The target was a small CPxCG-related zinc finger protein, or possibly one domain of it: MDESEYEHLTTSLTPHESTGGVTTYRNTVSISCPACGDPFDDLVICEDDYNSLELTMLLDLCITTHDDEVLLFTHKH

The starting binder was an antibody Fv with these heavy and light variable domains: VH: EVQLVESGGGVVQPGRSLRLSCAASGFTVSDADMHWVRQAPGKGPEWVAVIYADDDVKHSADSVKGRFTISRDNSFNTLYLQMNSLGPEDTAVYYCAREILYEIGGRYYRLLLFWGQGTLVTVSS VL: QSVLTQPPSVSGAPGQRVTISCTGSSSNKVGRRYIHWYQQLPGRAPKLLIFDKNYRPSGVPDRFSGSKSGTSASLAITGLQTEDEAYYYCQSYDRSKLSNVFGGGTKVTVL

The predicted pose of the binder on its target:
């Protein structure tokens, strides 16, 4: 993901939670997922070398990277 | 016209509690992302807390975490800040502010665009 | 700790140009995404002056301008006027704390 697209996402989305190097943004502006083209629900940014996520529901994931970070776009069924 | 009016400030002794109110007009407070920002005499602003419209998600500054609670009452269109265990370092003018999602050039920006006049809290023995 | 650093004061004569710097930290990325600027007149709440690099809200004169490179930003005031004597604050966001961060402020004095 290029720097301009990363800036757009992290500025436009609603900050929701940040714990242990994992930050979640909610897509309150209906931005399209850069991977699949459908709207996504949350952007999850993981900044550590190893990251652990606990999912409370069934989600489809689209995945990319920016610098040393892993970006997850979640899609609810 | 958007208006924000803070009240409930005053002089209190250390260790006491105080609740600030911010009466909103021109918009529905439950639909907005609302903030408290304080400013000690001669200092820059310090962000205190936010409550987001989305699921009432709340965050607060480390300096007040566990002592201050942001909340709102939609029946009175009012934002609150409950301040417990007050110390001299909490002496400041307290502002409520409305965050706006602003779109320009296909981008969105989060702006603290509307501020109240502030209410003074003095913690003094 | 994330800090936005501003000079404590700048001064200029009427009609001159002054600039105010604001520097975040690249190690914690504060100021990387955006830096906004506020003007605070005596006894008043802060007022949004410039957002992002150089967007001016309605009613802000074009003698106020901004620029940004990396985690550093600059506010310029050209044609300095006596009513520009105020405190100016930069503001950004600390993602690790989900919190807004303000600079300590710069007093602009008109000589």
């Amino acid at each position: 993901m290029d720097e301009s697209e990363y800036e757009h996402l992290t500025t436009s989305l609603t900050p929701h939670e940040s714990t242990g190097g994992v930050t979640t943004y909610r897509n309150t502006v209906s931005i399209s997922c850069p991977a699949c083209g459908d709207p996504f629900d949350d952007l999850v940014i993981c900044e550590d070398d190893y990251n652990s996520l606990e999912l409370t529901m069934l989600l489809d994931l689209c995945i990319t990277t920016h610098d040393d970070e892993v970006l997850l776009f979640t899609h609810k069924h | 016209e958007v208006q924000l009016v803070e009240s409930g400030g005053g002089v209190v002794q250390p260790g006491r509690s105080l609740r600030l109110s911010c009466a909103a007009s021109g918009f529905t407070v439950s639909d907005a992302d609302m903030h408290w920002v304080r400013q000690a005499p001669g200092k820059g602003p310090e962000w205190v807390a936010v409550i987001y419209a989305d699921d009432d998600v709340k965050h607060s500054a480390d300096s007040v975490k566990g002592r201050f609670t942001i909340s709102r009452d939609n029946s009175f269109n009012t934002l609150y800040l409950q301040m417990n265990s007050l110390g001299p370092e909490d002496t400041a003018v307290y502002y409520c502010a409305r965050e706006i999602l602003y779109e320009i050039g296909g981008r969105y920006y989060r702006l603290l665009l509307f501020w109240g006049q502030g209410t003074l809290v003095t913690v003094s023995s | 700790q994330s800090v936005l650093t501003q000079p404590p004061s700048v001064s200029g004569a009427p009609g001159q140009r002054v600039t105010i710097s604001c520097t975040g930290s690249s190690s914690n990325k504060v100021g990387r995404r955006y830096i906004h600027w506020y003007q605070q007149l005596p006894g008043r709440a802060p007022k949004l002056l410039i957002f992002d690099k150089n967007y001016r809200p309605s009613g802000v004169p074009d003698r106020f301008s901004g620029s940004k490179s990396g985690t550093s930003a600059s506010l310029a005031i050209t044609g300095l006027q006596t009513e520009d004597e105020a405190y100016y604050y930069c503001q950004s966001y600390d993602r690790s704390k989900l919190s807004n961060v303000f600079g300590g402020g710069t007093k602009v004095t008109v000589l």

The site ran from a helical stretch of the target (Y6, E7, H8, T11, S12) into a strand (T14 to S18), flanked by R26, V29 and the acidic E3, E47, D67 and E69. The heavy chain lay over H8, S12 to H16, R26 and V29, while the light chain faced the acidic residues and shared the helix and strand. Numbering is sequential along each chain, not by an antibody scheme. All structures and all gains, losses and ties described here were computed, not measured.

The first candidate, R to Q at light position 95 in CDR-L3, was predicted to leave binding about unchanged. Arginine had formed salt bridges with target E47 and E69. Glutamine gave these up, but kept a hydrogen bond to target Y6 and added one to Y25, which may have compensated. The start remained the running best.

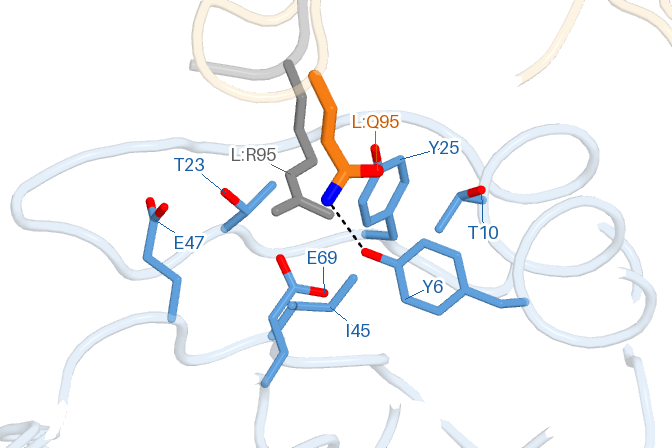
R to Q at light position 95 near target Y6, Y25, E47 and E69, with the old side chain gray, the new one orange and target residues blue. These views use one predicted model apiece and draw its polar contacts as dashes; only those that persist from model to model count as bonds in the text.

Pairing D to F at heavy position 54 with R to Q at light position 32 came out level in the prediction and was not kept. Heavy F54 still touched target T28 but lost the salt bridge to R26, and light Q32 lost those to target E3 and D67. These charge pairs seemed dispensable, perhaps because water competes well for exposed charges.

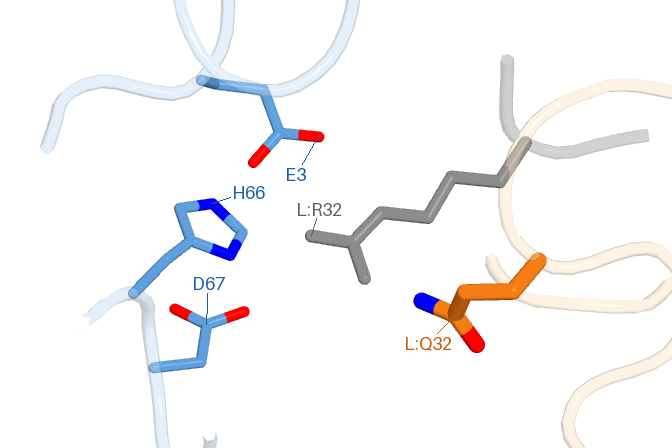
R to Q at light position 32, with target E3, H66 and D67.

G to R at heavy position 106 in CDR-H3 made no clear difference to predicted binding, so glycine stayed. Glycine had only grazed target H8. Arginine hydrogen-bonded to it through its own backbone, leaving the long side chain without a steady partner.

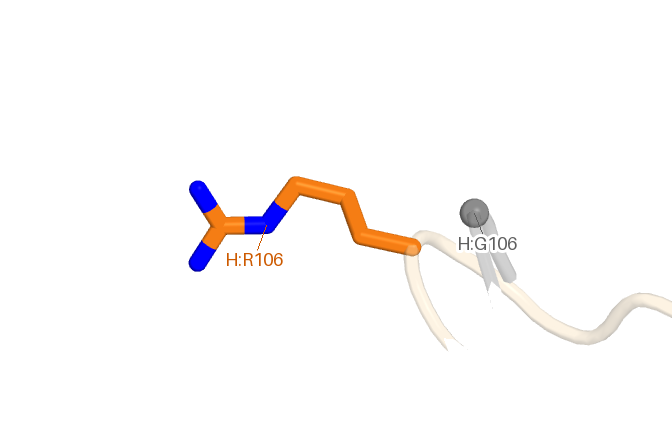
G to R at heavy position 106, with no target residue near enough to draw.

The next candidate combined Y to F at heavy position 108 with Y to N at heavy position 109, and was predicted to destabilize the complex severely. Heavy Y108 had rested against target S12 and V29, with a backbone hydrogen bond to S12, while heavy Y109 only brushed target T11. The new complex could not be placed reliably, and neither substitution could be blamed individually. Both tyrosines stayed.

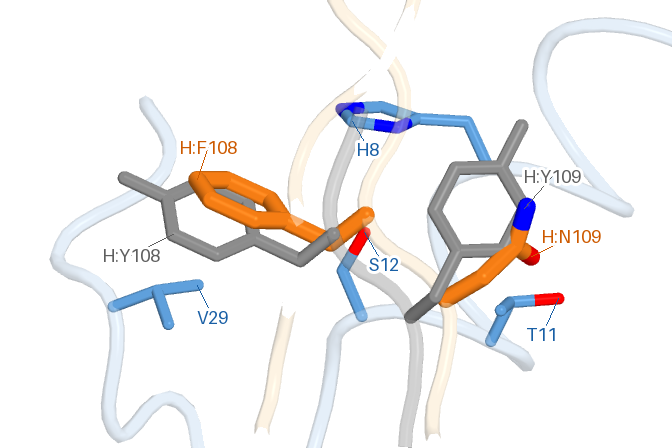
Y to F at heavy position 108 and Y to N at 109, with target H8, T11, S12 and V29.

L to V at light position 98 scored far below the running best and was dropped. Leucine had lain against target E17 and S18, and valine yielded no trustworthy binding arrangement. Being shorter and branched next to the backbone, valine may have failed to reach the strand or disturbed CDR-L3.

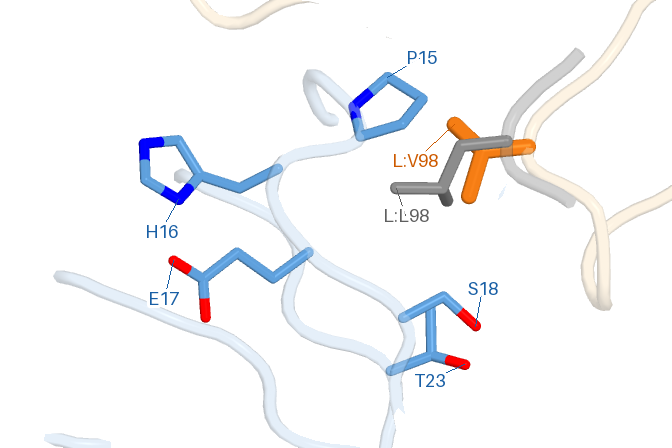
L to V at light position 98, beside target P15 to S18 and T23.

With D to E at heavy position 54, predicted binding held steady, and aspartate was retained. Despite its identical charge, the longer glutamate lost the salt bridge to target R26 and touched only T28. As with phenylalanine earlier, that bridge appeared to matter little.

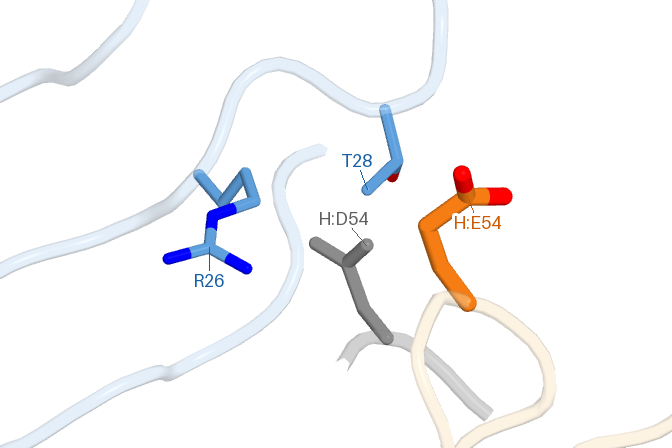
D to E at heavy position 54, with target R26 and T28.

H to Q at heavy position 59 in CDR-H2 was predicted to impair binding and was set aside. Histidine had hydrogen-bonded to the backbone of target H16, which the more flexible glutamine hardly reached. Light R95 also lost its salt bridge to target E47, so the cost may have spread across the interface.

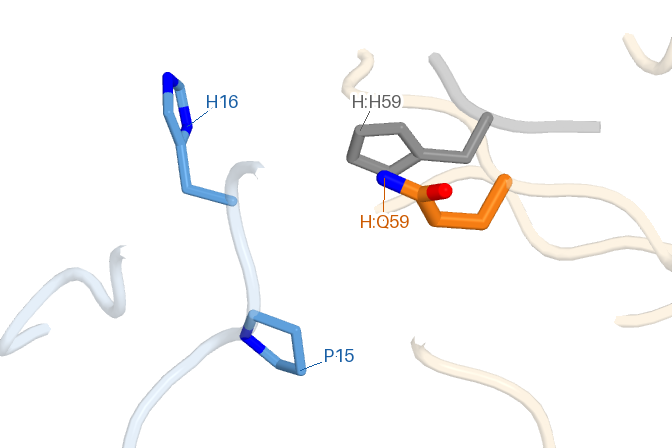
H to Q at heavy position 59, with target P15 and H16.

G to V at heavy position 106, together with K to L at light position 29, came out far behind in the prediction and was discarded. No dependable model of the complex emerged. Leucine could not replace lysine's salt bridge to target E69, and valine might have strained CDR-H3 near target H8, but the two effects could not be separated.

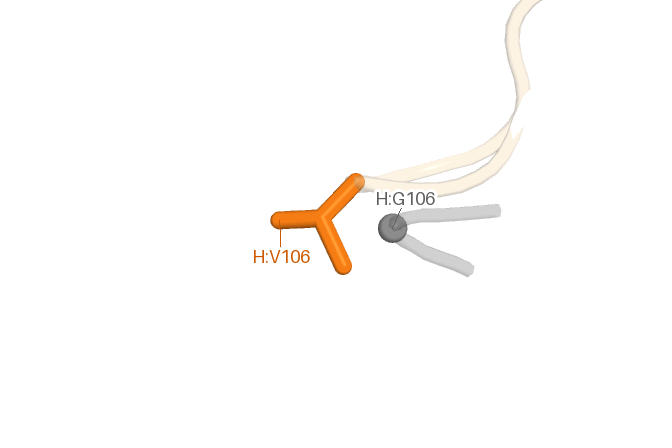
G to V at heavy position 106, with no target residue within drawing range.

Y to D at light position 34 scored alongside the running best without replacing it. The tyrosine ring had leaned on target T11, whereas aspartate made only glancing contact, suggesting that the ring was not essential.

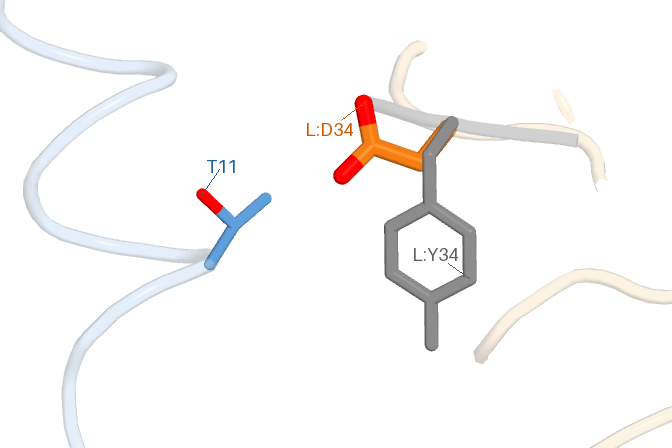
Y to D at light position 34, with target T11.

A candidate carrying G to F at heavy position 106 and Y to A at light position 34 was predicted to bind more weakly and was not adopted. Heavy F106 made a backbone hydrogen bond to target H8, as arginine had. Light A34 lost touch with target T11, and light R33 lost its hydrogen bond to target Y6. Either substitution could have been responsible.

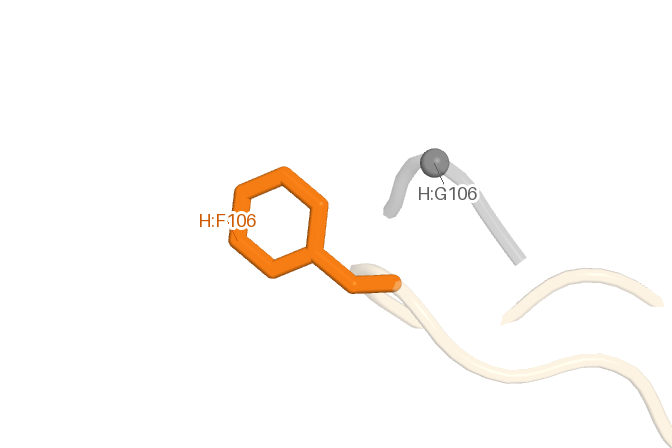
G to F at heavy position 106, with no target residue close enough to show.

R to V at heavy position 107, with R to G at light position 33, came out ahead in the prediction and became the running best. Heavy V107 sat against target H8, as arginine had. Light G33 surrendered a salt bridge to target E3, hydrogen bonds to Y6 and T10, and packing against Y6 and E7. Meanwhile light R95 gained contact with target T10 but lost T23 and E47, and light L98 reached target P15. Shedding bulk may have let the Fv settle differently, though the contacts alone did not explain the gain.

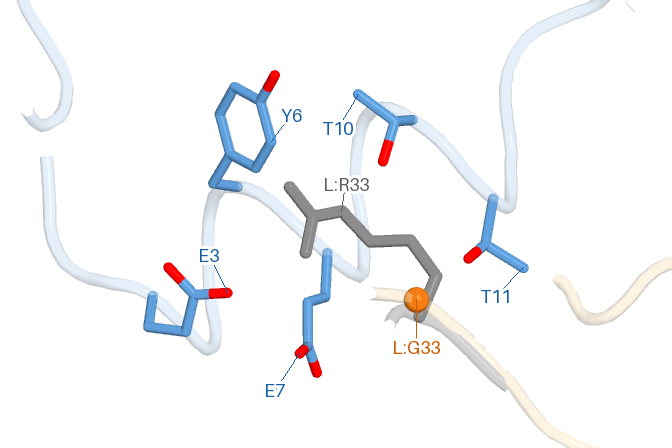
R to G at light position 33, with target E3, Y6, E7, T10 and T11.

On this new background, H to Y at heavy position 59 was predicted to destabilize the complex, so histidine stayed. Tyrosine lay against target H16 and E17 and hydrogen-bonded to the backbone of both, so the loss was not evident from its contacts. With glutamine also behind, histidine's size and geometry seemed the best match of the three.

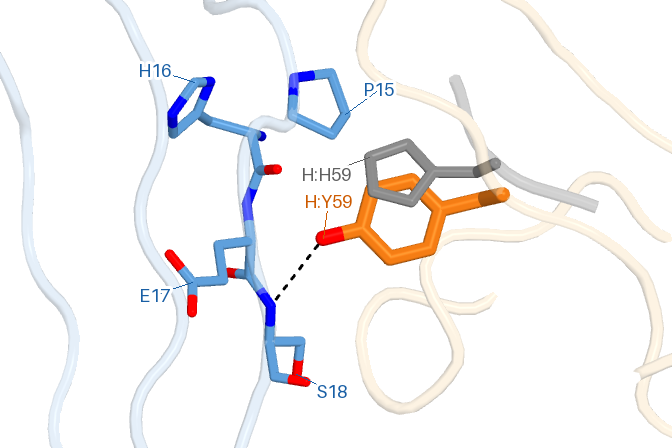
H to Y at heavy position 59, along target P15 to S18.

A to S at heavy position 32 in CDR-H1 was neutral in the prediction and was not carried forward. Neither residue held a steady contact with the target, so the added hydroxyl had no partner there.

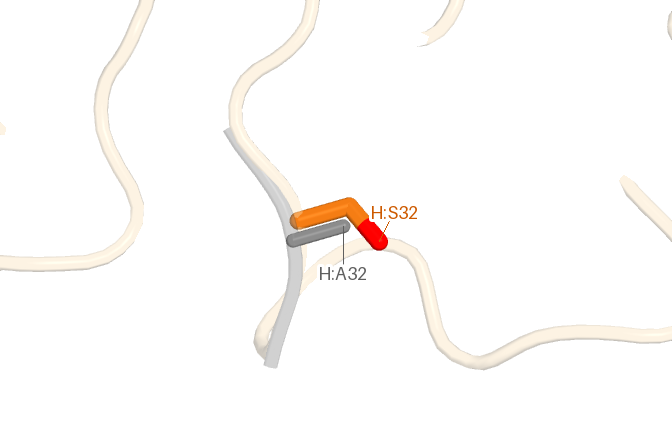
A to S at heavy position 32, with no target residue near enough to draw.

G to R at light position 33 scored below the running best, and glycine was kept. The restored arginine touched target T10 and hydrogen-bonded to its backbone, but light K29 lost its salt bridge to target E69 and light Y34 lost target T11. Because heavy V107 was unchanged, this comparison isolated a predicted advantage for glycine.

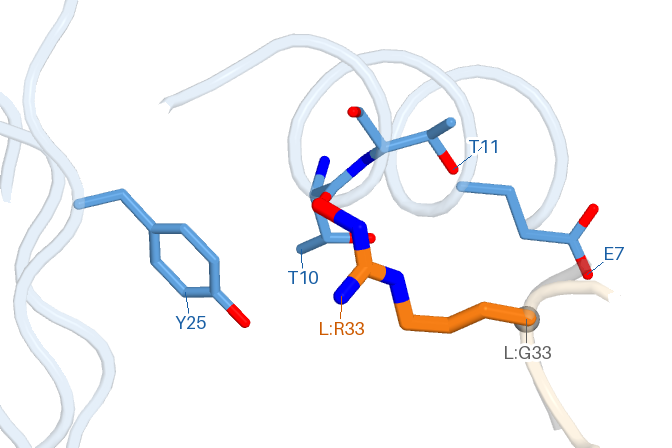
G to R at light position 33, with target E7, T10, T11 and Y25.

S to A at light position 96 left predicted binding much the same, and serine remained. The hydrogen bond to target S18 came from the binder's backbone, so it survived removal of the hydroxyl.

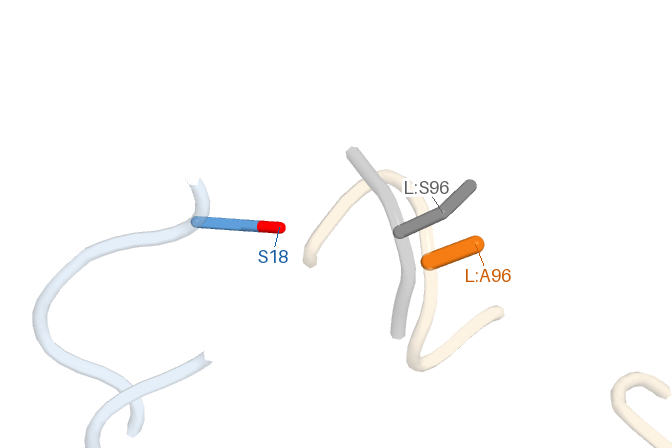
S to A at light position 96, with target S18.

R to K at heavy position 110 was predicted to stabilize the complex and joined the running best. Arginine had hydrogen-bonded to target T14 and the backbone of L13. Lysine instead bonded to the backbone of target T11, S12 and L13, where the helix ends and exposed carbonyls can suit a compact ammonium group. Heavy V107 also gained contact with target T11, and heavy Y108 with target I31, suggesting a closer fit for CDR-H3.

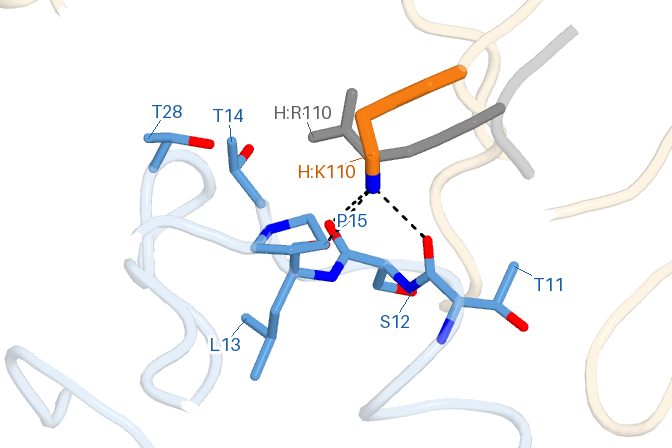
R to K at heavy position 110, with target T11 to P15 and T28.

With K to R at light position 29, the Fv was predicted to bind more tightly, and this substitution was carried forward too. Arginine preserved the salt bridge to target E69 and added a hydrogen bond to target Y6. Its broad guanidinium group could plausibly serve both partners at once.

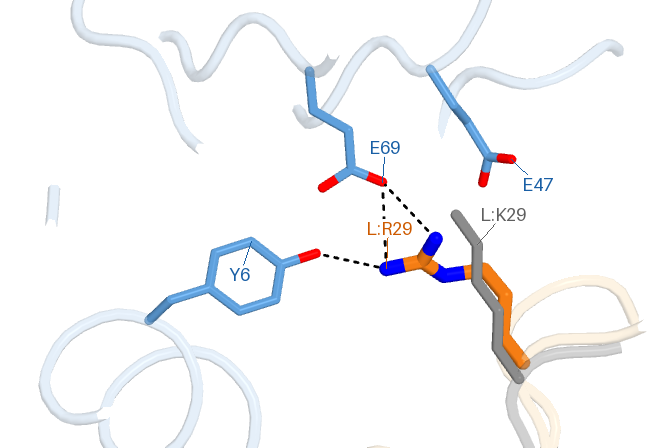
K to R at light position 29, with target Y6, E47 and E69.

G to R at light position 33, now alongside heavy K110 and light R29, came out behind in the prediction and was left out. Glycine had no steady target contact, whereas arginine touched target T10 and light R95 gained target Y25. These contacts did not explain the loss, although the extra bulk or charge may have been costly.

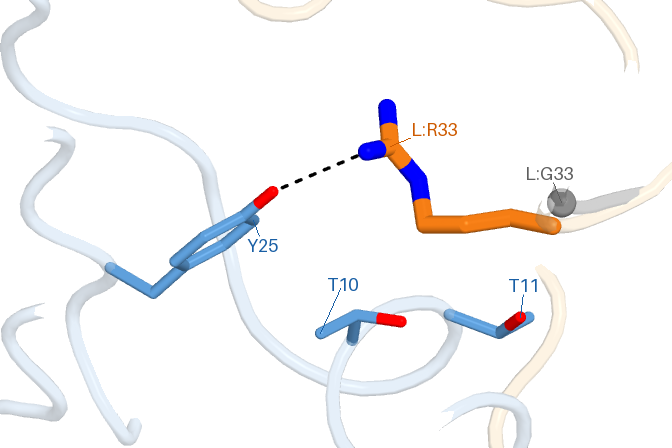
G to R at light position 33, with target T10, T11 and Y25.

The overall best design carried heavy V107 and K110 with light R29 and G33. It scored far above the start, with a confidently modelled interface: VH: EVQLVESGGGVVQPGRSLRLSCAASGFTVSDADMHWVRQAPGKGPEWVAVIYADDDVKHSADSVKGRFTISRDNSFNTLYLQMNSLGPEDTAVYYCAREILYEIGGVYYKLLLFWGQGTLVTVSS VL: QSVLTQPPSVSGAPGQRVTISCTGSSSNRVGRGYIHWYQQLPGRAPKLLIFDKNYRPSGVPDRFSGSKSGTSASLAITGLQTEDEAYYYCQSYDRSKLSNVFGGGTKVTVL

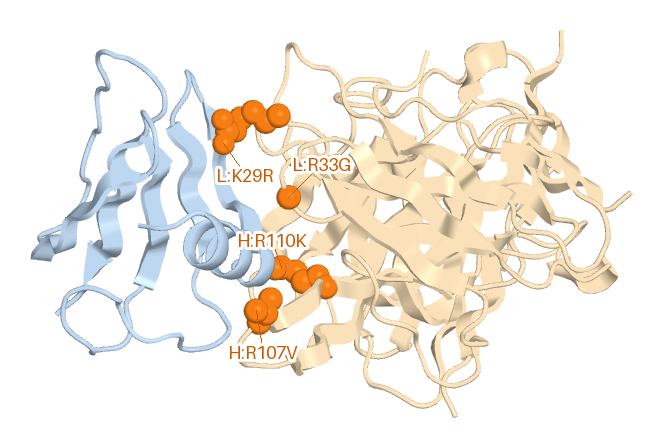
The final complex, with the target pale blue, the binder pale orange and side chains that differ from the start as orange spheres.

Against this target, the predictions favored lysine at heavy position 110 for the backbone of target T11 to L13, and arginine at light position 29 for target Y6 and E69. Along the target strand, they favored histidine at heavy position 59 for H16 and leucine at light position 98 for P15 to S18. Glycine was preferred to arginine at light position 33. Heavy V107, Y108 and Y109 covered target H8, T11, S12, V29 and I31, though none was tested alone. Heavy Y52 and light Y93 met target P15, and heavy D55 paired with target R26, all untested. Light R95 faced the acidic patch but could give way to glutamine.

The predictions argued against shortening light L98 to valine, putting glutamine or tyrosine at heavy position 59, replacing both heavy Y108 and Y109, or combining a hydrophobic residue at heavy position 106 with loss of light position 29's charge or light Y34's ring. They rewarded well-placed side chains more reliably than additional contacts.